The target is ribonuclease H from Ogataea.

Target sequence: MVLQKPAPPTRQVYTIYTDGACSFNHDPSRAKAGYGVFFGDGDPRNTAAPLAGPVQTNNRAELSAIKQALETILEEFEFGNGEQYQILTDSEYCVKCILVWSKTWQKNGWKNSKKQPVANRDLIEAILGLIDRINEEYARHGFGRLTVDWVRGHANNHGNEMADALAREGATMEWK

Starting binder sequence, the first parent sequence: EARRRYARRYRRLARLPRFREYYGGELPRLERLAASRDPADREVFRAAAKAFWAAEGSRALRE

Here is the predicted structure of the unmutated complex.
């Protein structure tokens, strides 16, 4: 049997929720952060992870969640399950870094308004690179561009609540 | 490094009821291939993952 109807291209945009958490964030000597990535109820890709590295802050955890989500999206194309996603975060900081401030930083050598090096440049640059690579894949598949948007936290949004729970779980883990 | 990524990918797939049903008794072999030091073995696993998704589609994530 060689008759085969091609599957129509997927039109659905799926949502990934990301969140970071940081215990004892007022005390750098005790701070312990983790992050969560929520793909959907029962999805084996859901992730609770500790924040790696010596700098344990909520903003680094938030960025790390987005980075992990992007890595998973890109890896899916390698294994034949590439889909179109959007990322929702309750971190205005992340949205501003990725969508707004990075445009200026890329032009000025990554200096803030006080002419000092931008914090978390390592994570932000990695994220921008991953977005570019994903958008190359999306273009090949006729998808629109990947989006990262804000969602109000603690506002009875199931996906955000699940990402928050995963992030808090991650913050209890050892990162080594 | 690639070995750990592929082993993790197998573990995620093996949690899906439809993946377990699709491959059945071949699951131990696929686990070994995904964790293999030989890239050619890992490519056999990658092909099996692609075949599964082609047959089942994303609904397998939401069963």
């Amino acid at each position: 049997m060689v008759l085969q109807k091609p599957a129509p291209p997927t039109r659905q945009v799926y949502t990934i929720y990301t969140d970071g958490a940081c215990s004892f964030n007022h005390d750098p000597s005790r701070a312990k952060a983790g992050y969560g990535v929520f793909f959907g109820d029962g999805d084996p890709r859901n992730t609770a992870a500790p924040l790696a590295g010596p700098v344990q802050t909520n903003n680094r955890a938030e960025l790390s969640a987005i980075k992990q989500a992007l890595e998973t999206i890109l890896e899916e194309f390698e294994f034949g399950n590439g889909e179109q996603y959007q990322i929702l975060t309750d971190s205005e900081y992340c949205v501003k870094c990725i969508l707004v401030w990075s445009k200026t930083w890329q032009k000025n050598g990554w200096k803030n308004s006080k002419k000092q090096p931008v914090a978390n440049r390592d994570l932000i640059e990695a994220i921008l690179g991953l977005i570019d690579r994903i958008n190359e894949e999306y273009a090949r598949h006729g998808f629109g561009r990947l989006t990262v948007d804000w969602v109000r936290g603690h506002a009875n949004n199931h996906g955000n609540e699940m990402a928050d729970a995963l992030a808090r779980e991650g913050a209890t883990m050892e990162w080594k | 490094e690639a070995r750990r990524r592929y082993a993790r990918r197998y573990r995620r797939l093996a949690r899906l009821p439809r993946f377990r049903e699709y491959y059945g008794g071949e699951l131990p072999r696929l686990e070994r291939l995904a964790a293999s030091r030989d890239p050619a073995d890992r490519e056999v696993f990658r092909a099996a993952a692609k075949a599964f998704w082609a047959a089942e589609g994303s609904r397998a994530l939401r069963e």

Nothing here has been tested at the bench: the structures and the effects on binding all come from a model's predictions.

Problem: On binder helix 1 and helix 4, the parent sequence faces a target helix that carries E75, E76, E78 and F79. In helix 4, binder R46 hydrogen-bonds to the backbone of target E78 and lies against E78 and F79. What does the mutation R46W do?

Solution: R46W is predicted to strongly destabilize the complex, and the parent sequence stays. The model cannot place this design reliably, so W46 has no contacts to read. A likely reason is that tryptophan brings bulk but no positive charge to a spot beside an acidic residue.

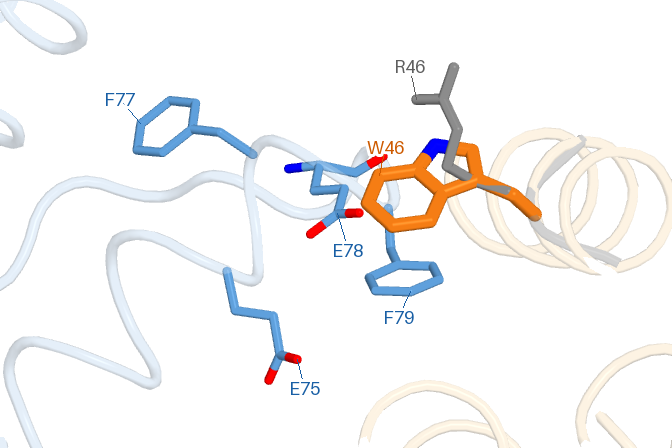
R46W, with the old side chain in gray, the new one in orange and target residues E75, F77, E78 and F79 in blue. Dashes in these pictures mark polar contacts in a single prediction; the text counts only contacts that most of the models share.

Problem: Binder R9, in helix 1, forms salt bridges with target E75 and E76 and rests on F79. How does the complex respond to R9L?

Solution: Predicted affinity decreases sharply, so R9 is kept. The binding pose is again too uncertain to give contacts for L9. Leucine can cover a greasy surface, but it can neither pair with an acid nor hydrogen-bond to one, which probably matters next to two glutamates.

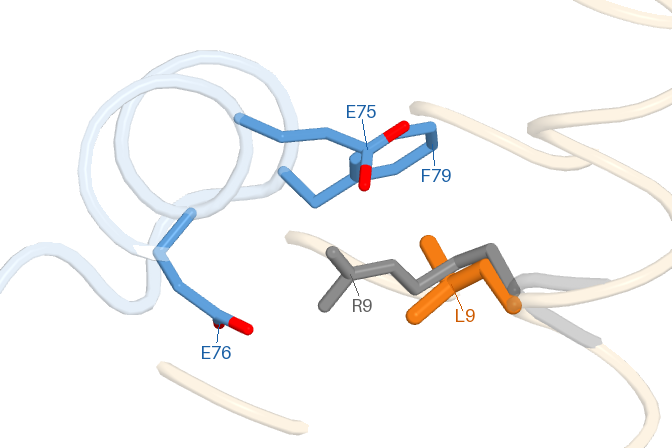
R9L, shown with target residues E75, E76 and F79.

Problem: Two helix 1 mutations now come together, Y6E and R9E. Binder Y6 hydrogen-bonds to target E78 and lies against F79; R9 has the salt bridges just described. What happens when both become acidic?

Solution: The modelled interaction gets weaker, a plain loss though not among the largest, and the parent sequence stands. E6 keeps only a marginal contact with F79, while E9 still lies against it. R12 and R46 pick up salt bridges with E75 and E78, but R5 loses its own with E75, and F45 and W53 lose contacts with F79 and G80. Repulsion between the new acids and the target's glutamates is a plausible cause; the pair cannot be split into separate effects.

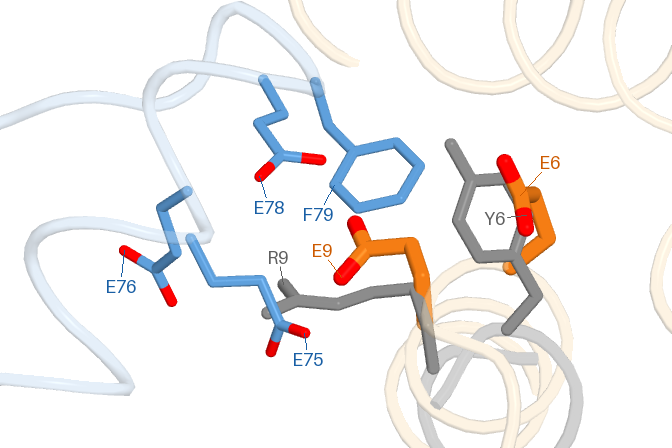
Y6E and R9E, shown with target residues E75, E76, E78 and F79.

Problem: Take Y6 alone. The mutation Y6L replaces the tyrosine that touches target E78 and F79 with an aliphatic side chain. Is the hydroxyl group needed?

Solution: Y6L is expected to reduce affinity greatly, and Y6 remains. No dependable pose emerges, so the fate of the F79 contact is unknown. Leucine cannot make the hydrogen bond to E78, and that loss is the simplest explanation.

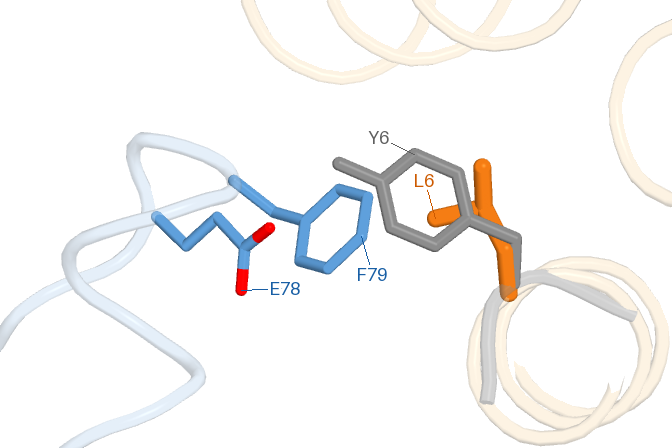
Y6L, shown with target residues E78 and F79.

Problem: Return to R46 in helix 4, which hydrogen-bonds to the backbone of target E78. R46K keeps the positive charge but changes the group that carries it. Does that matter?

Solution: Predicted affinity is essentially unchanged, and the parent sequence keeps R46. K46 still lies against E78 and F79, and a salt bridge with E78 takes the place of the backbone hydrogen bond. Since lysine is tolerated where tryptophan is not, a positive charge probably suits this position.

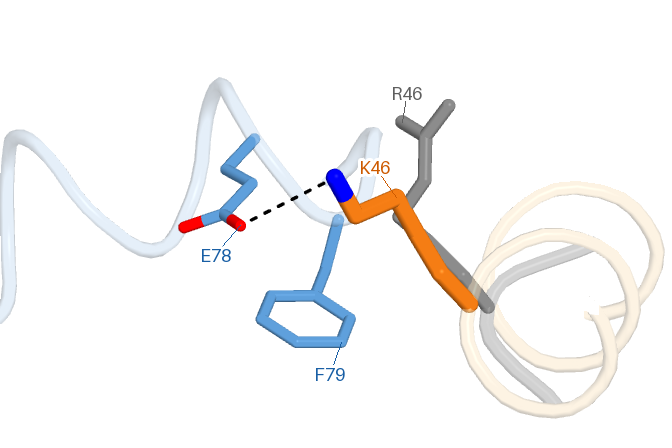
R46K, shown with target residues E78 and F79.

Problem: Binder K50, one turn further along helix 4, lies against target F79. Would the greasy side chain of K50L serve better beside that aromatic ring?

Solution: K50L is predicted to destabilize the complex severely, so K50 stays. The model gives no trustworthy placement for L50. The parent's single listed contact does not explain so large a loss; the missing charge may contribute.

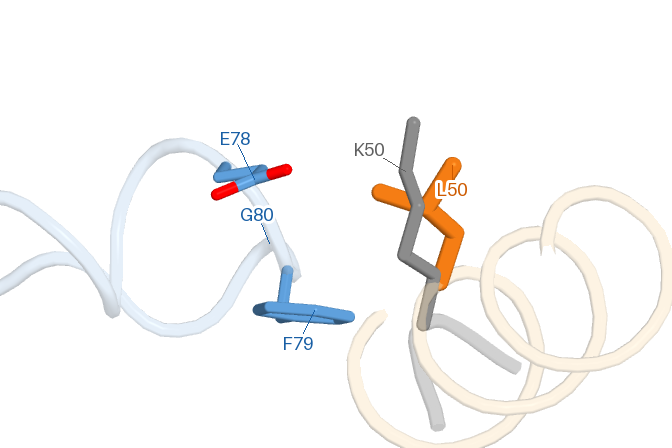
K50L, shown with target residues E78, F79 and G80.

Problem: Y6V and W53H are made together. Y6 touches target E78 and F79 from helix 1; W53, in helix 4, covers G80 and N81 in a target loop. Can smaller side chains do these jobs?

Solution: The modelled interaction gets much weaker, and neither mutation is carried forward. The pose is not reliable enough to show what V6 or H53 touches. Valine lacks tyrosine's hydroxyl and histidine covers less surface than tryptophan, so either change could be responsible.

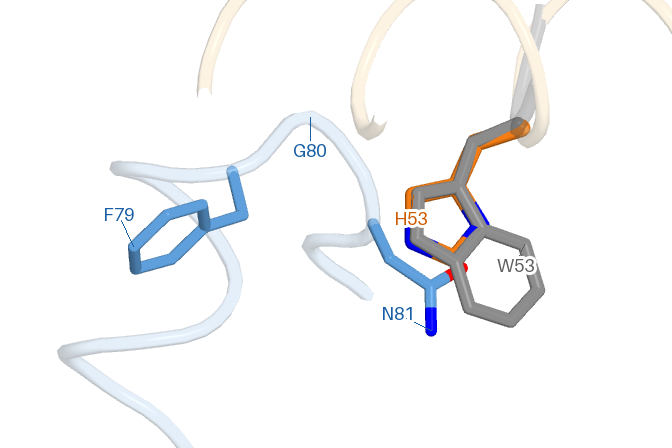
W53H, shown with target residues F79, G80 and N81.

Problem: L16I and R59Q are also paired. Binder L16, in the loop after helix 1, rests on target P44; R59, in helix 5, has no steady contact with the target. What can such quiet changes do?

Solution: The pair is expected to enhance affinity by a large margin. Both mutations are carried forward, so the parent sequence now has I16 and Q59. I16 still rests on P44 and Q59 still touches nothing steadily. The gains lie elsewhere in helix 5: L61 reaches P44, and R62 forms a salt bridge with E83. How the mutations bring this about is unclear, and neither can be given the credit alone.

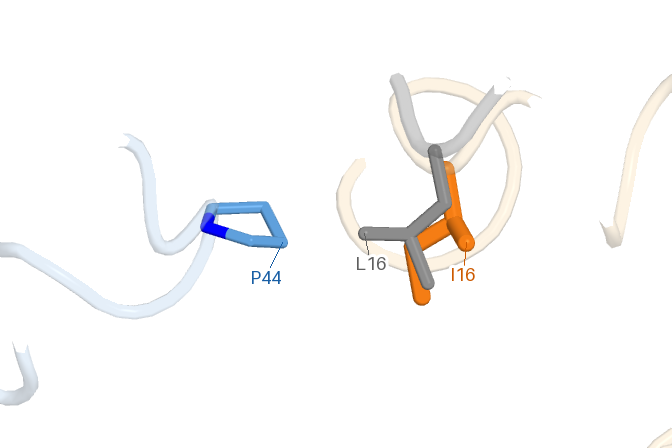
L16I, shown with target residue P44.

Problem: In this new parent sequence, A49 and K50 of helix 4 both lie against target F79. What follows from A49S with K50H, two polar replacements?

Solution: Predicted affinity stays about level, and the parent sequence is retained. S49 and H50 both keep contact with F79 and add hydrogen bonds to the backbone of F79 and E78 respectively; H50 also meets G80. These extra bonds bring no predicted net gain. Histidine, unlike leucine, keeps a polar group at position 50, which may be why it is tolerated.

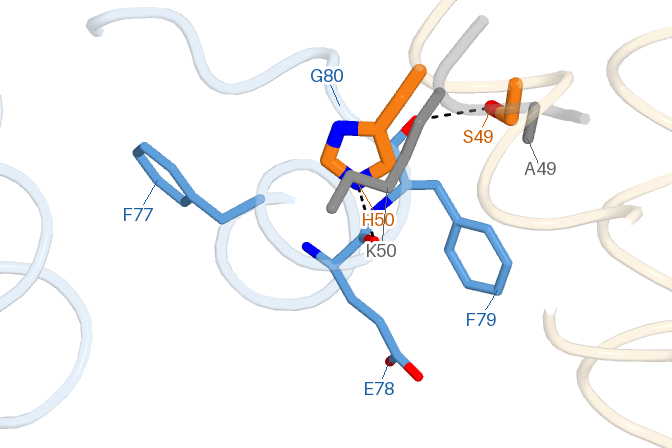
A49S and K50H, shown with target residues F77, E78, F79 and G80.

Problem: Binder S58, in helix 5, hydrogen-bonds to target E83 and lies against it. What does the longer, acidic side chain of S58E do here?

Solution: S58E is predicted to destabilize the complex strongly, and S58 is kept. The model loses confidence in the binding pose, so no contacts can be assigned to E58. Placing one acid beside another probably causes repulsion.

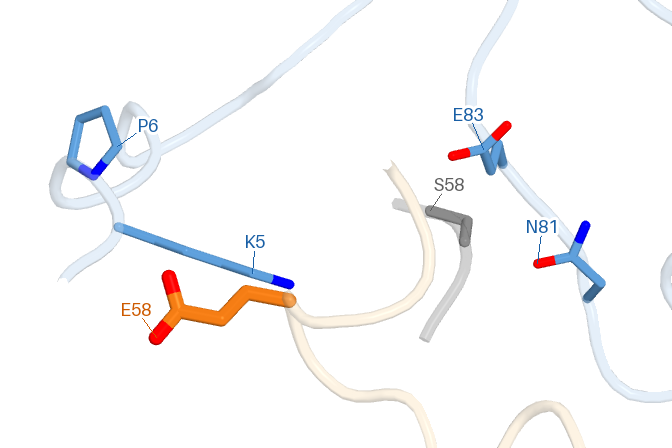
S58E, shown with target residues K5, P6, N81 and E83.

Problem: R8E and R62K are tested together. R8, in helix 1, has a salt bridge with target E75. R62, in helix 5, has one with E83 and lies against Y14, though it also sits near the like-charged R45. Does the complex withstand both?

Solution: Predicted affinity falls steeply, and both arginines stay. Neither E8 nor K62 keeps a steady target contact. R9 also loses its salt bridge with E76, and R12 its contacts with P44 and R45. The reversed charge at position 8 now faces an acidic patch, a likely handicap, but the share due to each mutation is unknown.

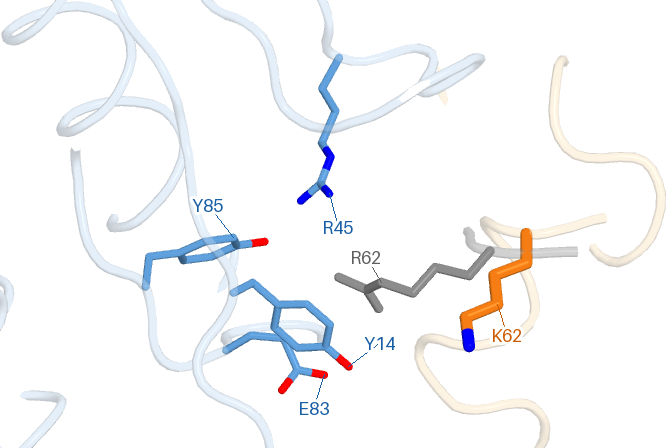
R62K, shown with target residues Y14, R45, E83 and Y85.

Problem: R15I and I16T change the end of helix 1 and the loop after it. R15 hydrogen-bonds to the backbone of target P44 and lies against it; I16 rests on the same proline. How does the pair fare?

Solution: The modelled interaction gets far weaker, so R15 and I16 remain. There is no reliable pose from which to read new contacts. Isoleucine cannot replace arginine's hydrogen bond, and threonine is less greasy against proline; either could contribute.

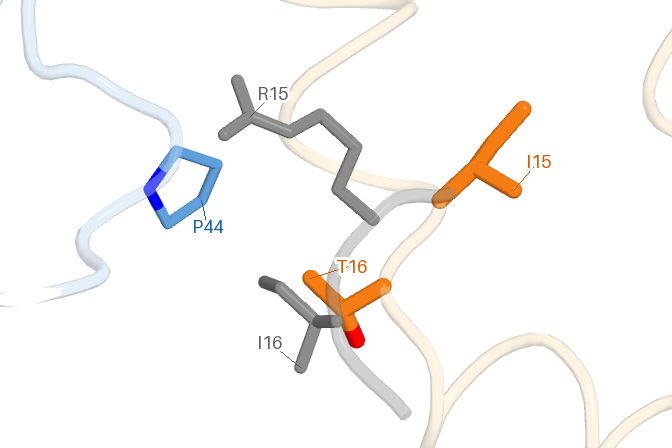
R15I and I16T, shown with target residue P44.

Problem: R5H and L61I sit at opposite ends of the binder. R5, in helix 1, forms salt bridges with target E75 and E78; L61, in helix 5, lies against P44 and R45. Are these close substitutes good enough?

Solution: The pair is expected to reduce affinity greatly, and the parent sequence is unchanged. H5 touches E75 and F79 and hydrogen-bonds to E78, while I61 keeps both of its contacts. R12 gains a salt bridge with E75 but leaves P44 and R45, and R62 loses its salt bridge with E83. Weaker charge pairing at position 5 may play a part, though the two effects cannot be separated.

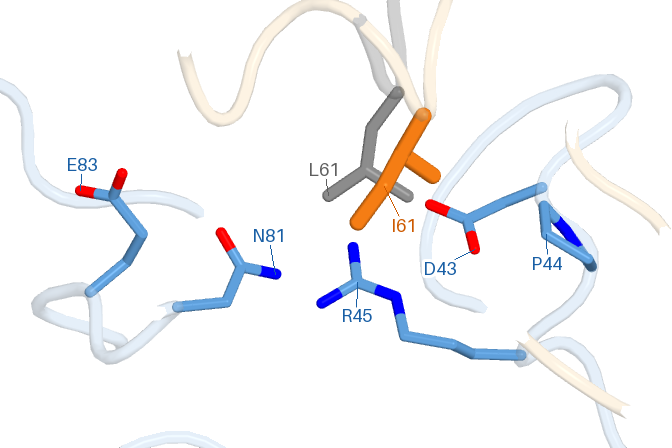
L61I, shown with target residues D43, P44, R45, N81 and E83.

Problem: R62I tests position 62 alone. The arginine there pairs with target E83 and touches Y14, close to R45. Would an uncharged side chain be easier to accommodate?

Solution: No: R62I is predicted to destabilize the complex strongly, and R62 stays. I62 makes no steady contact with the target. R9 loses its salt bridge with E76, and R12 its contacts with P44 and R45. Loss of the charge that pairs with E83 is the likely starting point.

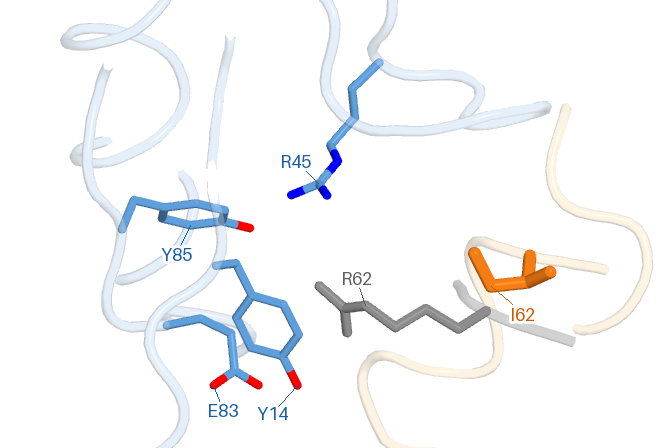
R62I, shown with target residues Y14, R45, E83 and Y85.

Problem: L61P puts a proline into helix 5, where L61 lies against target P44 and R45. Can the helix and its contacts absorb it?

Solution: Predicted affinity decreases sharply, and L61 is kept. P61 has no steady target contact, and R9 and R12 lose the same contacts as in the previous design. Proline commonly disrupts helices, which probably explains much of the damage.

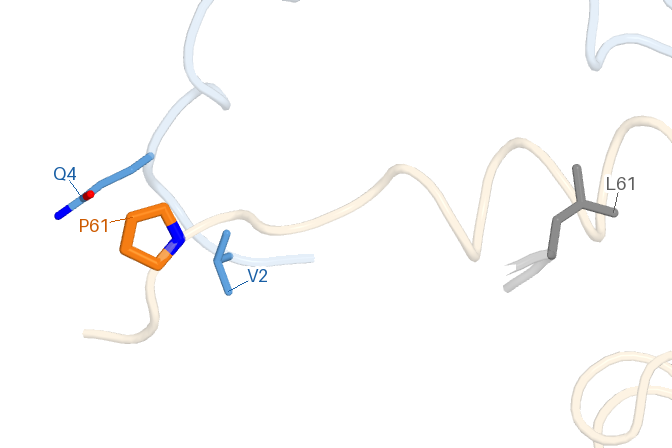
L61P, shown with target residues V2 and Q4.

Problem: Binder F45, in helix 4, lies against target F79. F45M swaps an aromatic ring for a flexible, greasy chain. Is greasiness enough?

Solution: The modelled interaction gets much weaker, so F45 remains. M45 only grazes F79. Further away, R12 loses P44 and R45, and R62 loses its salt bridge with E83. The likely lesson is that an aromatic ring suits F79 better than methionine does.

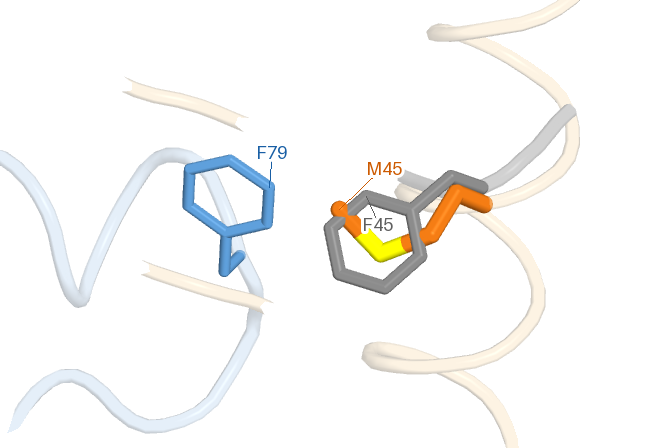
F45M, shown with target residue F79.

Problem: Position 9 comes up once more, with R9Y. In the current parent sequence, R9 pairs with target E75 and E76 and lies against E75 and F79. What happens when tyrosine replaces that charge?

Solution: R9Y is predicted to stabilize the complex by a large margin, and it is carried forward. Y9 lies against E75, E76 and F79 and hydrogen-bonds to E76. R12 gains a salt bridge with E75 while giving up its contact with R45. Tyrosine probably succeeds where leucine does not because it offers both an aromatic face and a hydroxyl group.

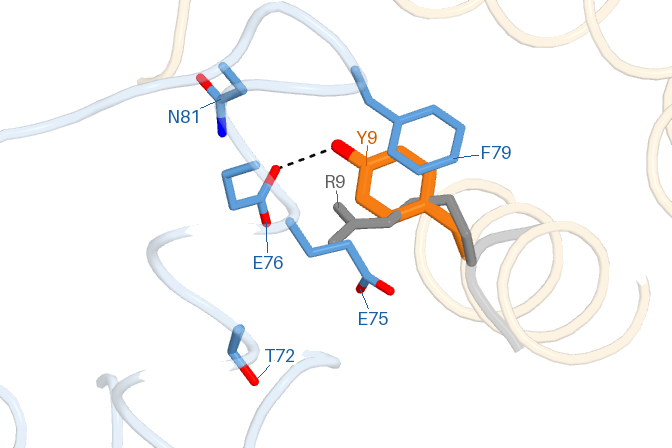
R9Y, shown with target residues T72, E75, E76, F79 and N81.

The best design overall is therefore the starting sequence with L16I, R59Q and R9Y.

Final binder sequence: EARRRYARYYRRLARIPRFREYYGGELPRLERLAASRDPADREVFRAAAKAFWAAEGSQALRE

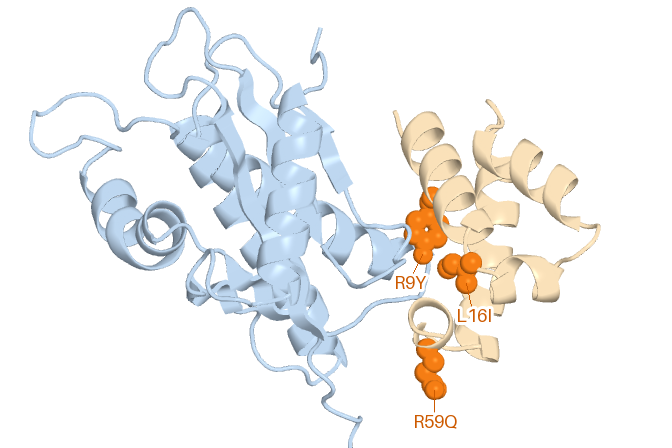
The whole final complex, with the target in pale blue, the binder in pale orange and the side chains that differ from the start as orange spheres.

What does this target want from a binder? The predictions favor a helix 1 that answers the acidic E75, E76 and E78 with positive charge or hydrogen-bonding groups. Arginine serves at positions 5 and 8, though each was changed only alongside another mutation. Tyrosine is favored at 6 and 9, where leucine fares badly.

Around target F79, they favor an aromatic ring at 45, a positive charge at 46, and lysine or perhaps histidine at 50, but not leucine. Tryptophan at 53 covers G80 and N81; its own importance is not isolated.

At target P44, R15 and I16 work in the final design, though their separate contributions remain open. In helix 5, the predictions favor a small, uncharged serine at 58 beside E83, leucine at 61 and arginine at 62. They warn against acids facing the target's glutamates, proline within helix 5, and greasy replacements for side chains that pair or hydrogen-bond with the target.